The starting design is a nanobody modelled against a bacterial DUF2442 domain-containing protein.

Target sequence: MKKHHEVDGIAIERGVLSLVVDGQRIQRDLKQISPALAAATEEAQKEFEVSPSGYGIHWTLIDEDISIDGLLGVAHHPTLSRRSA

Starting nanobody: EVQLVESGGGVVQPGGSLRLSCAASGFTFSRNSMYWYRQAAGIERELIASIGKRGRTQYADSVKGRFTISRDNSENTMYLQMNSLRAEDTGLYYCVKNNDGYYESIDQYLVWGQGTLVTVSS

Structure prediction before any mutation:
């Protein structure tokens, strides 16, 4: 299976998501990225699956997804100038 | 370009019903979690309902049993059915999506619609 990202060290403490993506430590305030996850119980916050290719994290009890590229701030068109019609 | 366009707001009497719609475009709707927030005057915006890509729903205690969130992925539309409306439900209702990394212009994780006003008054 082709890997998009290597994702490790996922933890949620005091409303902050922490993880390591491709060796880089990332921390994000949950309220800014997933209001559903921020409001979830501690049990629900601990029940997640990382996609095998590293595209995303899925929290199974609340059906919430977080995009790894979204956490990194990578847009779908990151290198292109703005298109005009 | 991501667009979230709410509609269906209006004036209704207590005990009445309204159905809000959020028409979505510019992203793969079926791969995103969607949310309804509301904001009453003088109050912080409140998450009232969420729906995941597989259809699992969550509700704030203040609306549980009265409001129903749903989605129609074939129409790229999310809905909020609001029943048994009360004066305290008055506010601006926002359609919100999470960031999936596939957009062209902004670095904010949550994307907000403009809101649709719901007024519950006798």
């Amino acid at each position: 299976m082709k890997k998009h990202h290597e994702v490790d060290g996922i933890a949620i403490e005091r409303g902050v998501l922490s993880l390591v993506v491709d060796g880089q430590r990332i921390q994000r305030d949950l309220k800014q990225i997933s209001p559903a996850l921020a409001a979830a119980t501690e049990e629900a916050q601990k029940e997640f699956e990382v996609s095998p290719s590293g595209y995303g994290i899925h929290w199974t009890l609340i059906d919430e997804d977080i995009s790894i590229d979204g956490l990194l701030g990578v847009a779908h068109h990151p290198t292109l100038s703005r298109r005009s019609a | 370009e991501v667009q979230l366009v709410e509609s269906g707001g209006g004036v209704v009497q207590p005990g009445g019903s309204l159905r809000l719609s959020c028409a979505a475009s510019g992203f793969t709707f079926s791969r995103n979690s969607m949310y309804w927030y509301r904001q009453a005057a003088g109050i912080e915006r409140e998450l009232i309902a969420s729906i995941g890509k597989r259809g699992r729903t969550q509700y704030a205690d203040s609306v549980k049993g009265r409001f129903t969130i749903s989605r129609d992925n074939s129409e790229n539309t999310m809905y909020l059915q609001m029943n048994s409306l009360r004066a305290e439900d008055t506010g601006l209702y926002y359609c919100v999506k999470n960031n999936d990394g596939y957009y062209e212009s902004i670095d904010q994780y949550l994307v907000w619609g403009q809101g649709t006003l719901v007024t519950v008054s006798s």

Numbering is sequential along each chain, with no antibody scheme. All structures and effects on binding described here come from structure prediction, not from experiments.

The binder's CDR2, through K53, R54, G55, R56 and Q58, lies along the target's H58 and its acidic stretch from L61 to D65. Binder S33 and Y35 hydrogen-bond to target E64, while binder Y35, Y37, L47 and L110 surround target P35. In CDR3, N98 and Y109 hydrogen-bond to the target's backbone.

Each design edits the best binder so far, called the template.

## Design 1

What follows from Y to Q at position 35 and N to Q at position 99?

Predicted binding is much weaker. The template's Y35 rests on target P35, whereas its N99 only grazes the target. The new binder has no reliable pose, but losing an aromatic ring against proline is a plausible cost.

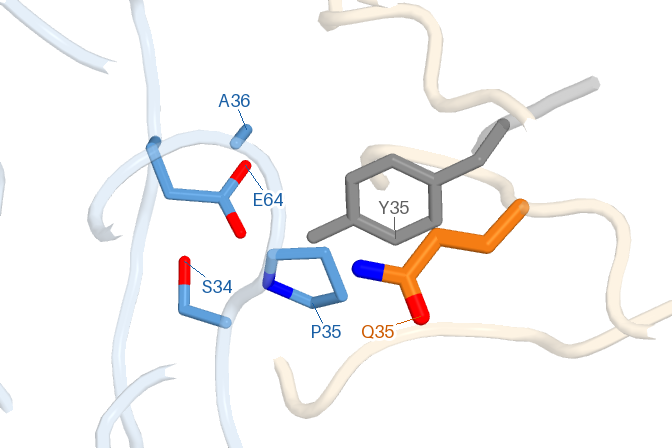
Y to Q at position 35, with the old side chain gray, the new one orange, and target S34, P35, A36 and E64 blue. Throughout, dashed lines are the polar contacts of just the one model drawn; only those that persist from model to model count as bonds in the text.

## Design 2

How does Y to W at position 35 fare with D to L at position 107?

Predicted affinity falls sharply, and the pose is uncertain. Binder D107 has no stable contact to lose. Tryptophan keeps position 35 aromatic, but it may be too bulky, and it lacks the hydroxyl that bonds to target E64.

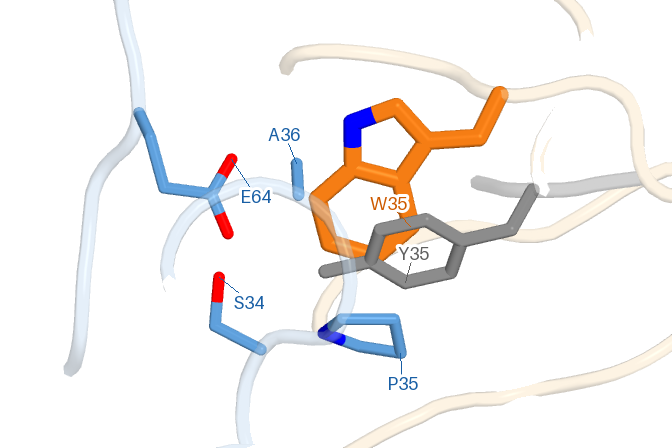
Y to W at position 35, near target P35 and E64.

## Design 3

What happens with R to N at position 54 and Q to F at position 58?

The pair is computed to be strongly unfavorable. In the template, R54 engages target H58 and D63, and binder Q58 leans on target I62. Removing a positive charge beside aspartate may hurt, though the new contacts cannot be established.

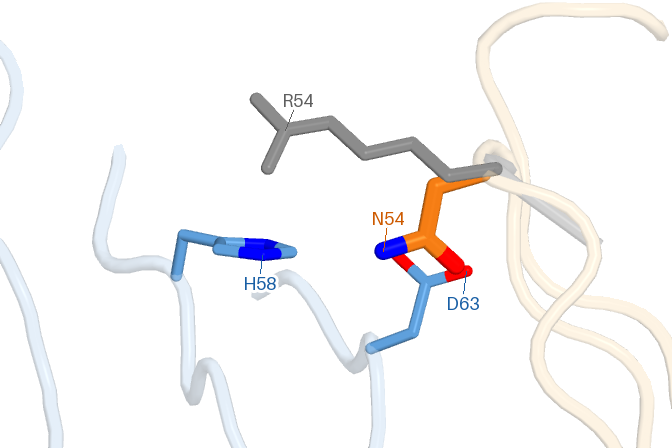
R to N at position 54, overlaid on the template's pose beside target H58 and D63.

## Design 4

What is the effect of Y to F at position 102 and Y to E at position 109?

These edits are predicted to weaken binding. Binder Y102 has no lasting contact, but Y109 lies against target I33 and G70 and bonds to the S67 backbone. Glutamate probably suits that nonpolar patch poorly, although no dependable pose emerges.

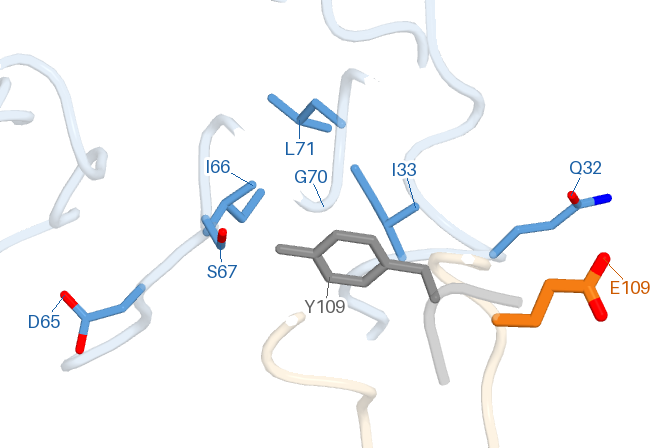
Y to E at position 109, near target I33, S67 and G70.

## Design 5

What comes of G to S at position 52 and D to I at position 100?

Predicted binding is much stronger, and this design becomes the template. Where glycine only brushes target D63, serine packs against it and forms a hydrogen bond. Binder D100 hardly reaches the target, but I100 nestles against target I33, I66 and G70 and bonds backbone to backbone with S67.

The pose shifts: binder K53 gains a salt bridge to target D63, and binder N98 a hydrogen bond to target E64, while binder G55, Q58 and Y109 give up some contact. Covering a hydrophobic patch and giving aspartate a hydroxyl partner could both contribute.

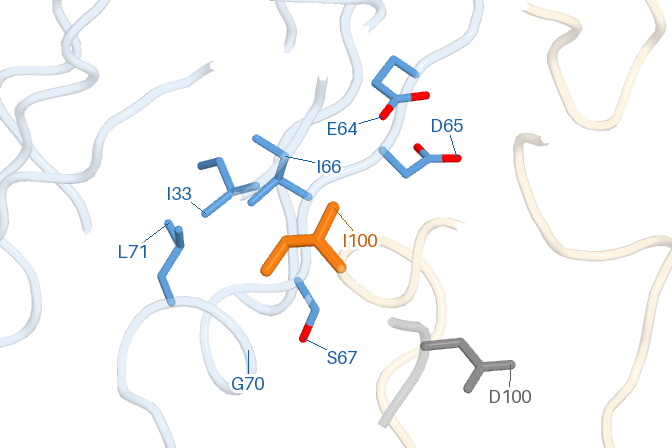
D to I at position 100 near target I33, I66 and G70, with the earlier binder overlaid on the new pose.

## Design 6

How do S to H at position 52 and I to H at position 100 perform?

Predicted affinity falls steeply, leaving no trustworthy pose. Histidine may crowd target D63 where serine fits, and its polar ring may match target I33 and I66 less well than isoleucine does.

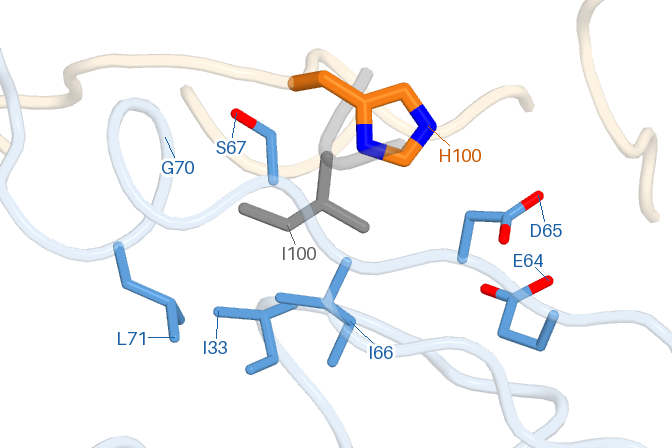
I to H at position 100, overlaid on the template's pose near target I33, I66 and G70.

## Design 7

What about S to K at position 52 and S to N at position 105?

Together they are predicted to weaken binding greatly. Binder S105 has no regular partner, whereas S52 bonds to target D63. Lysine's charge would complement aspartate, so its length may be the problem, but the pose is too uncertain to tell.

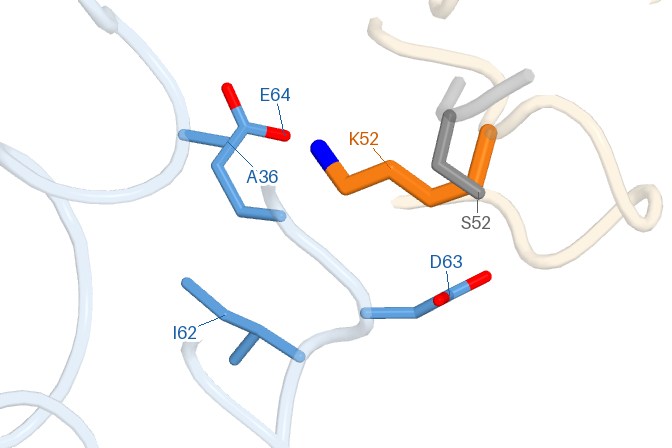
S to K at position 52, near target I62, D63 and E64.

## Design 8

Where do Y to K at position 35 and Y to L at position 103 lead?

Predicted binding is far weaker, with no settled pose. The template's Y103 only skims the target, while its Y35 covers target P35 and A36 and bonds to E64. A flexible, charged lysine is probably a poor substitute for that flat ring.

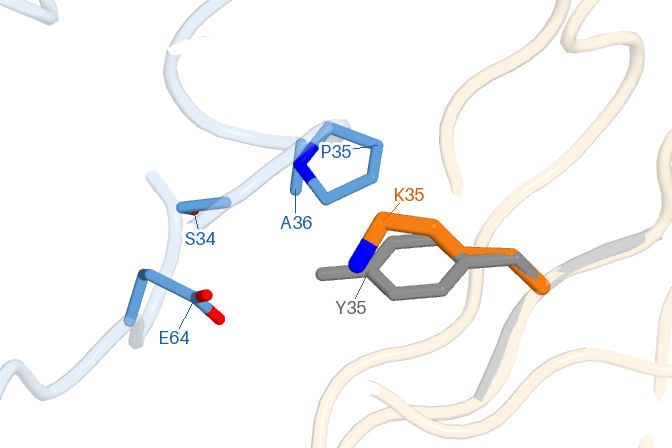
Y to K at position 35, overlaid on the template's pose near target P35, A36 and E64.

## Design 9

What results from N to S at position 98 and S to E at position 105?

Predicted affinity rises, and both edits join the template. Binder N98 bonds to target E64, whereas the shorter S98 bonds to the target's I33 backbone. Binder Y35 switches its hydrogen bond from target E64 to the A36 backbone, and binder Y103 and L110 gain packing against target D69 and Q32, respectively. Position 105 has no stable contact before or after, making S98 the likelier, though unproven, contributor.

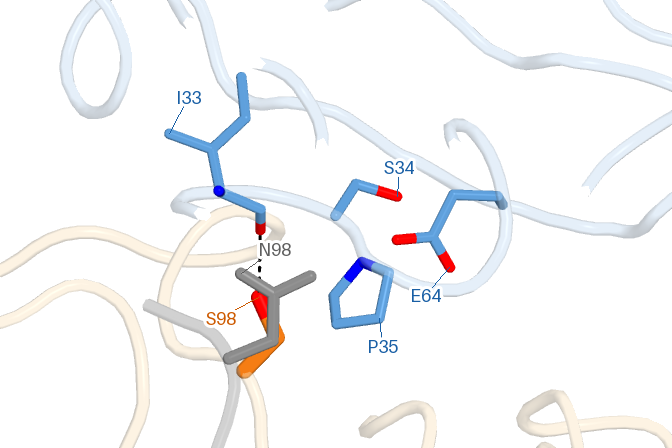
N to S at position 98, near target I33 and E64.

## Design 10

How does the binder respond to K to Y at position 53 and G to L at position 101?

The combination is computed to be highly unfavorable. Binder K53 forms salt bridges with target D63 and D65, which tyrosine merely grazes. Position 101 stays marginal, but its neighbour I100 loses the backbone bond to target S67. Lost charge and a disturbed loop may both matter, despite a new salt bridge from binder R56 to target D63.

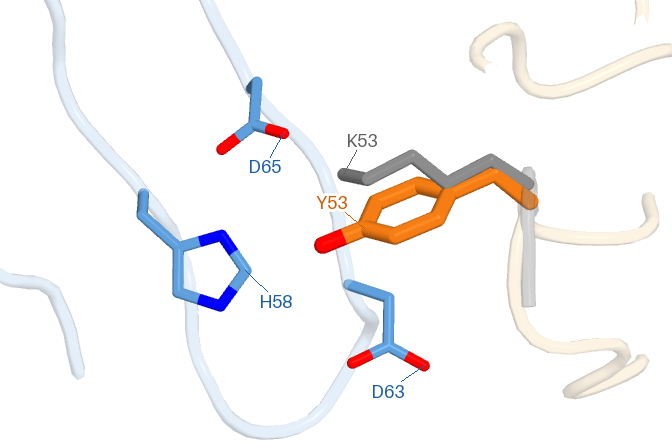
K to Y at position 53, near target H58, D63 and D65.

## Design 11

What do K to Q at position 53 and Q to V at position 58 bring?

Predicted binding is much weaker. Binder Q53 hydrogen-bonds to target D65 but cannot form lysine's salt bridges. Valine, in turn, loses the bond that binder Q58 now makes to the target's A36 backbone. Either loss could explain the result.

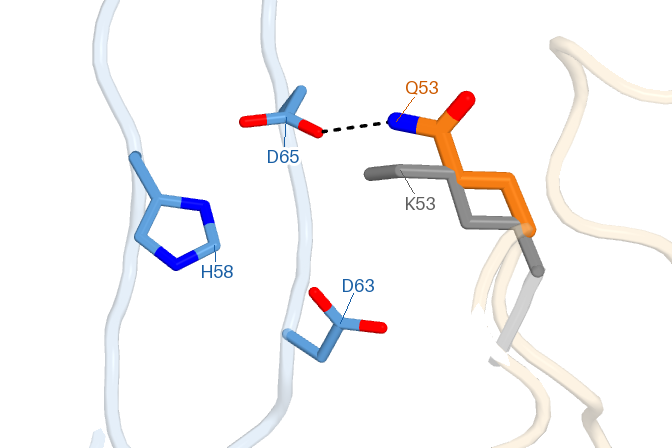
K to Q at position 53, near target H58, D63 and D65.

## Design 12

How does I to H at position 100 work alongside Y to F at position 102?

Predicted affinity falls. The template's I100 fits against target I33, I66, G70 and L71, whereas histidine makes only glancing contact and loses the backbone bond to target S67. Binder position 102 remains peripheral, so lost packing at 100 seems the likelier cause.

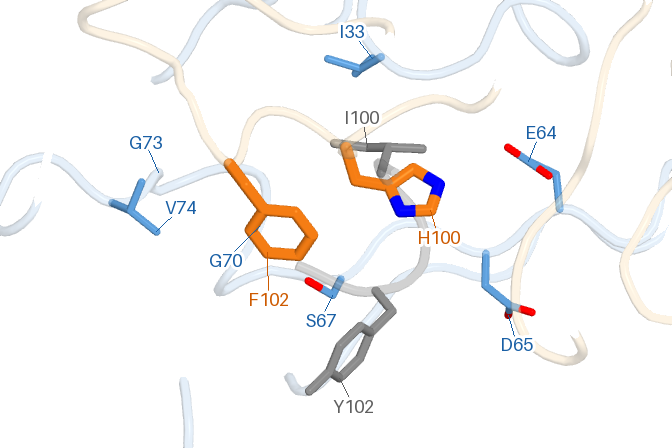
I to H at position 100 and Y to F at position 102, near target I33, S67 and G70.

## Design 13

What follows from I to V at position 100 and Y to G at position 103?

The edits are predicted to weaken binding substantially. The smaller valine retains target I33 and G70 but loses I66, L71 and the S67 backbone bond. Glycine removes the ring lying on target D69 and G70. Both edits shrink the contact surface, which probably accounts for the drop.

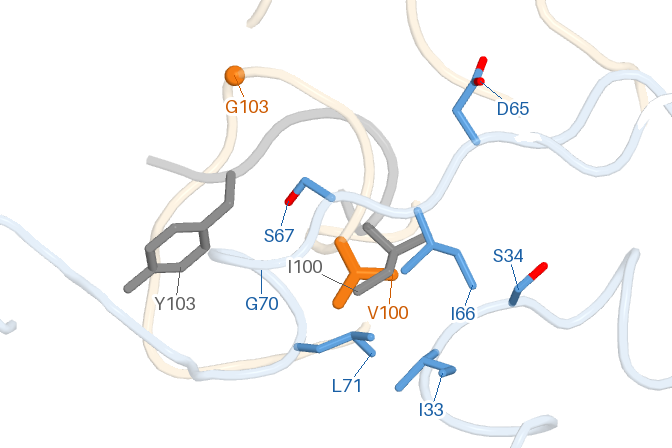
I to V at position 100 and Y to G at position 103, near target I33, I66, G70 and L71.

## Design 14

What happens with Y to K at position 35 and Q to Y at position 58?

Predicted binding is far weaker. Binder Y35 and Q58 both hydrogen-bond to the target's A36 backbone in the template. Replacing them together may unseat this side of the interface, though no reliable pose shows how.

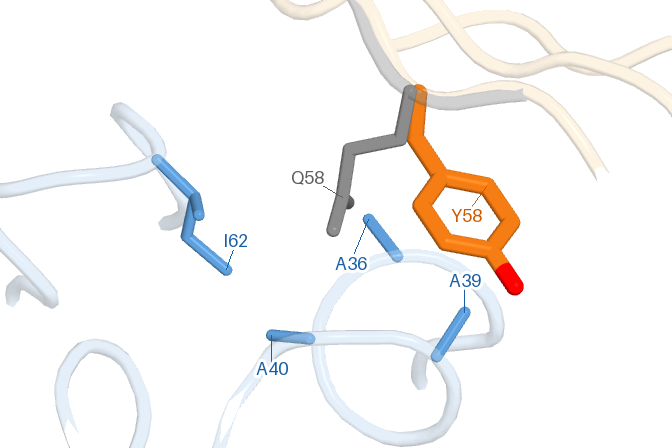
Q to Y at position 58, overlaid on the template's pose near target A36, A39 and I62.

## Design 15

How do Y to G at position 103 and Y to P at position 109 fare?

This pairing is computed to be unfavorable. Glycine gives up the packing against target D69 and G70. Proline still meets target I33 and adds Q32 and V74, but loses tyrosine's hydrogen bond to the target's G70 backbone. The added contact apparently does not compensate.

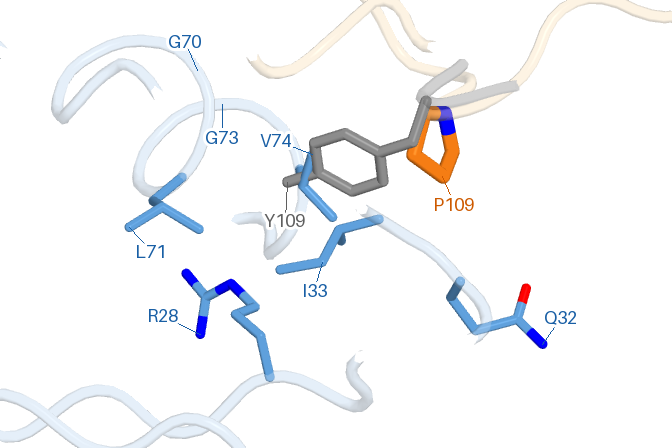
Y to P at position 109, near target Q32, I33, G70 and V74.

## Design 16

What is the effect of R to N at position 54 and L to Y at position 110?

Predicted affinity falls sharply. Asparagine hydrogen-bonds to target D63 but forfeits arginine's salt bridge. Tyrosine keeps leucine's packing against target Q32 and P35 and adds bonds to the backbone of K31 and Q32, while binder Y103 loses its packing. The losses seem to outweigh the new hydrogen bonds.

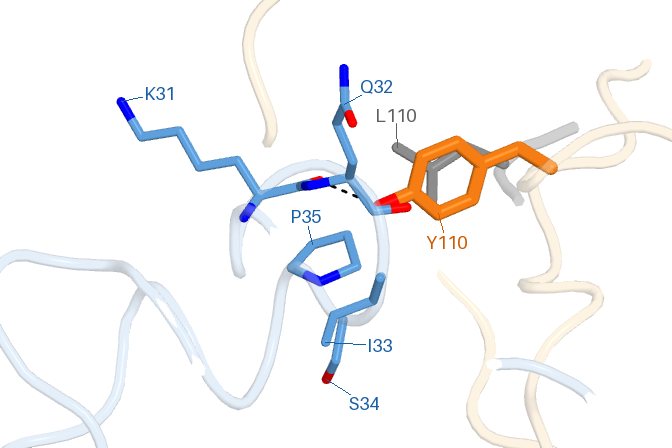
L to Y at position 110, near target K31, Q32 and P35.

## Design 17

What comes of Y to G at position 103 and D to M at position 107?

Predicted binding is weaker. Neither new residue keeps a stable contact. Since binder D107 only brushes target V74, the likelier cost is removing tyrosine from target D69 and G70.

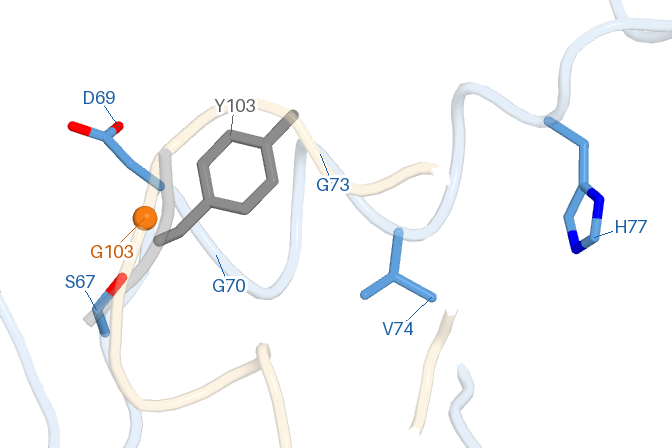
Y to G at position 103, near target D69, G70 and V74.

## Design 18

Where do I to D at position 100 and Y to F at position 109 lead?

They are predicted to weaken binding greatly. Aspartate abandons isoleucine's hydrophobic contacts, plausibly because burying a charge there is costly. Phenylalanine lies against target Q32 and I33 but loses the hydrogen bond to G70. The pose shifts, binder Y35 and S98 lose their bonds to the target's backbone, and binder K53 loses its salt bridge to target D63.

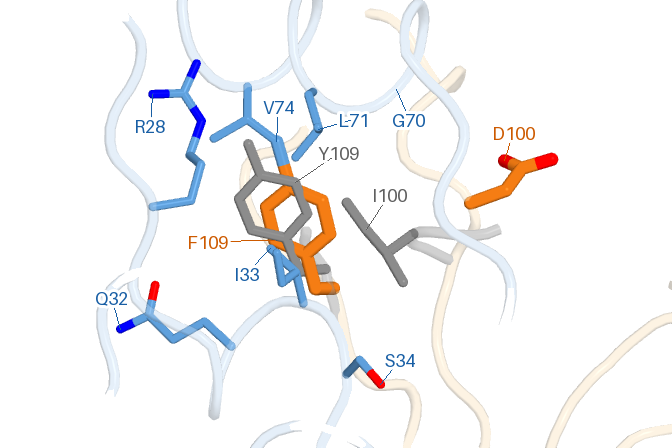
I to D at position 100 and Y to F at position 109, near target Q32, I33, G70 and L71.

## The resulting binder

Design 9 is the best overall: EVQLVESGGGVVQPGGSLRLSCAASGFTFSRNSMYWYRQAAGIERELIASISKRGRTQYADSVKGRFTISRDNSENTMYLQMNSLRAEDTGLYYCVKSNIGYYEEIDQYLVWGQGTLVTVSS

It carries G to S at position 52, N to S at position 98, D to I at position 100 and S to E at position 105. Its predicted binding is much stronger than the starting design's, and its interface is modelled with moderate confidence.

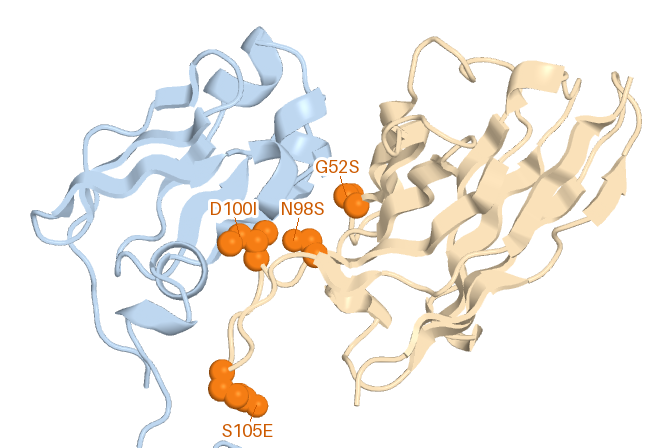
The whole final complex, with the target pale blue, the binder pale orange and side chains that differ from the start as orange spheres.

## What this target wants

Because the edits come in pairs, preferences at single positions are inferences. The predictions favor isoleucine at binder position 100, covering target I33, I66, G70 and L71, with binder tyrosines 103 and 109 alongside. Against the target's acidic D63 and D65, they favor a small hydrogen-bonding serine at binder position 52 and positive charges at 53 and 54. Around target I33, P35 and A36, they favor the binder's aromatic Y35, nonpolar L110, and polar Q58 and S98.

The predictions argue against polar, charged or smaller side chains at 100, large ones at 52, neutral ones at 53 or 54, and replacing the tyrosines at 35, 103 or 109.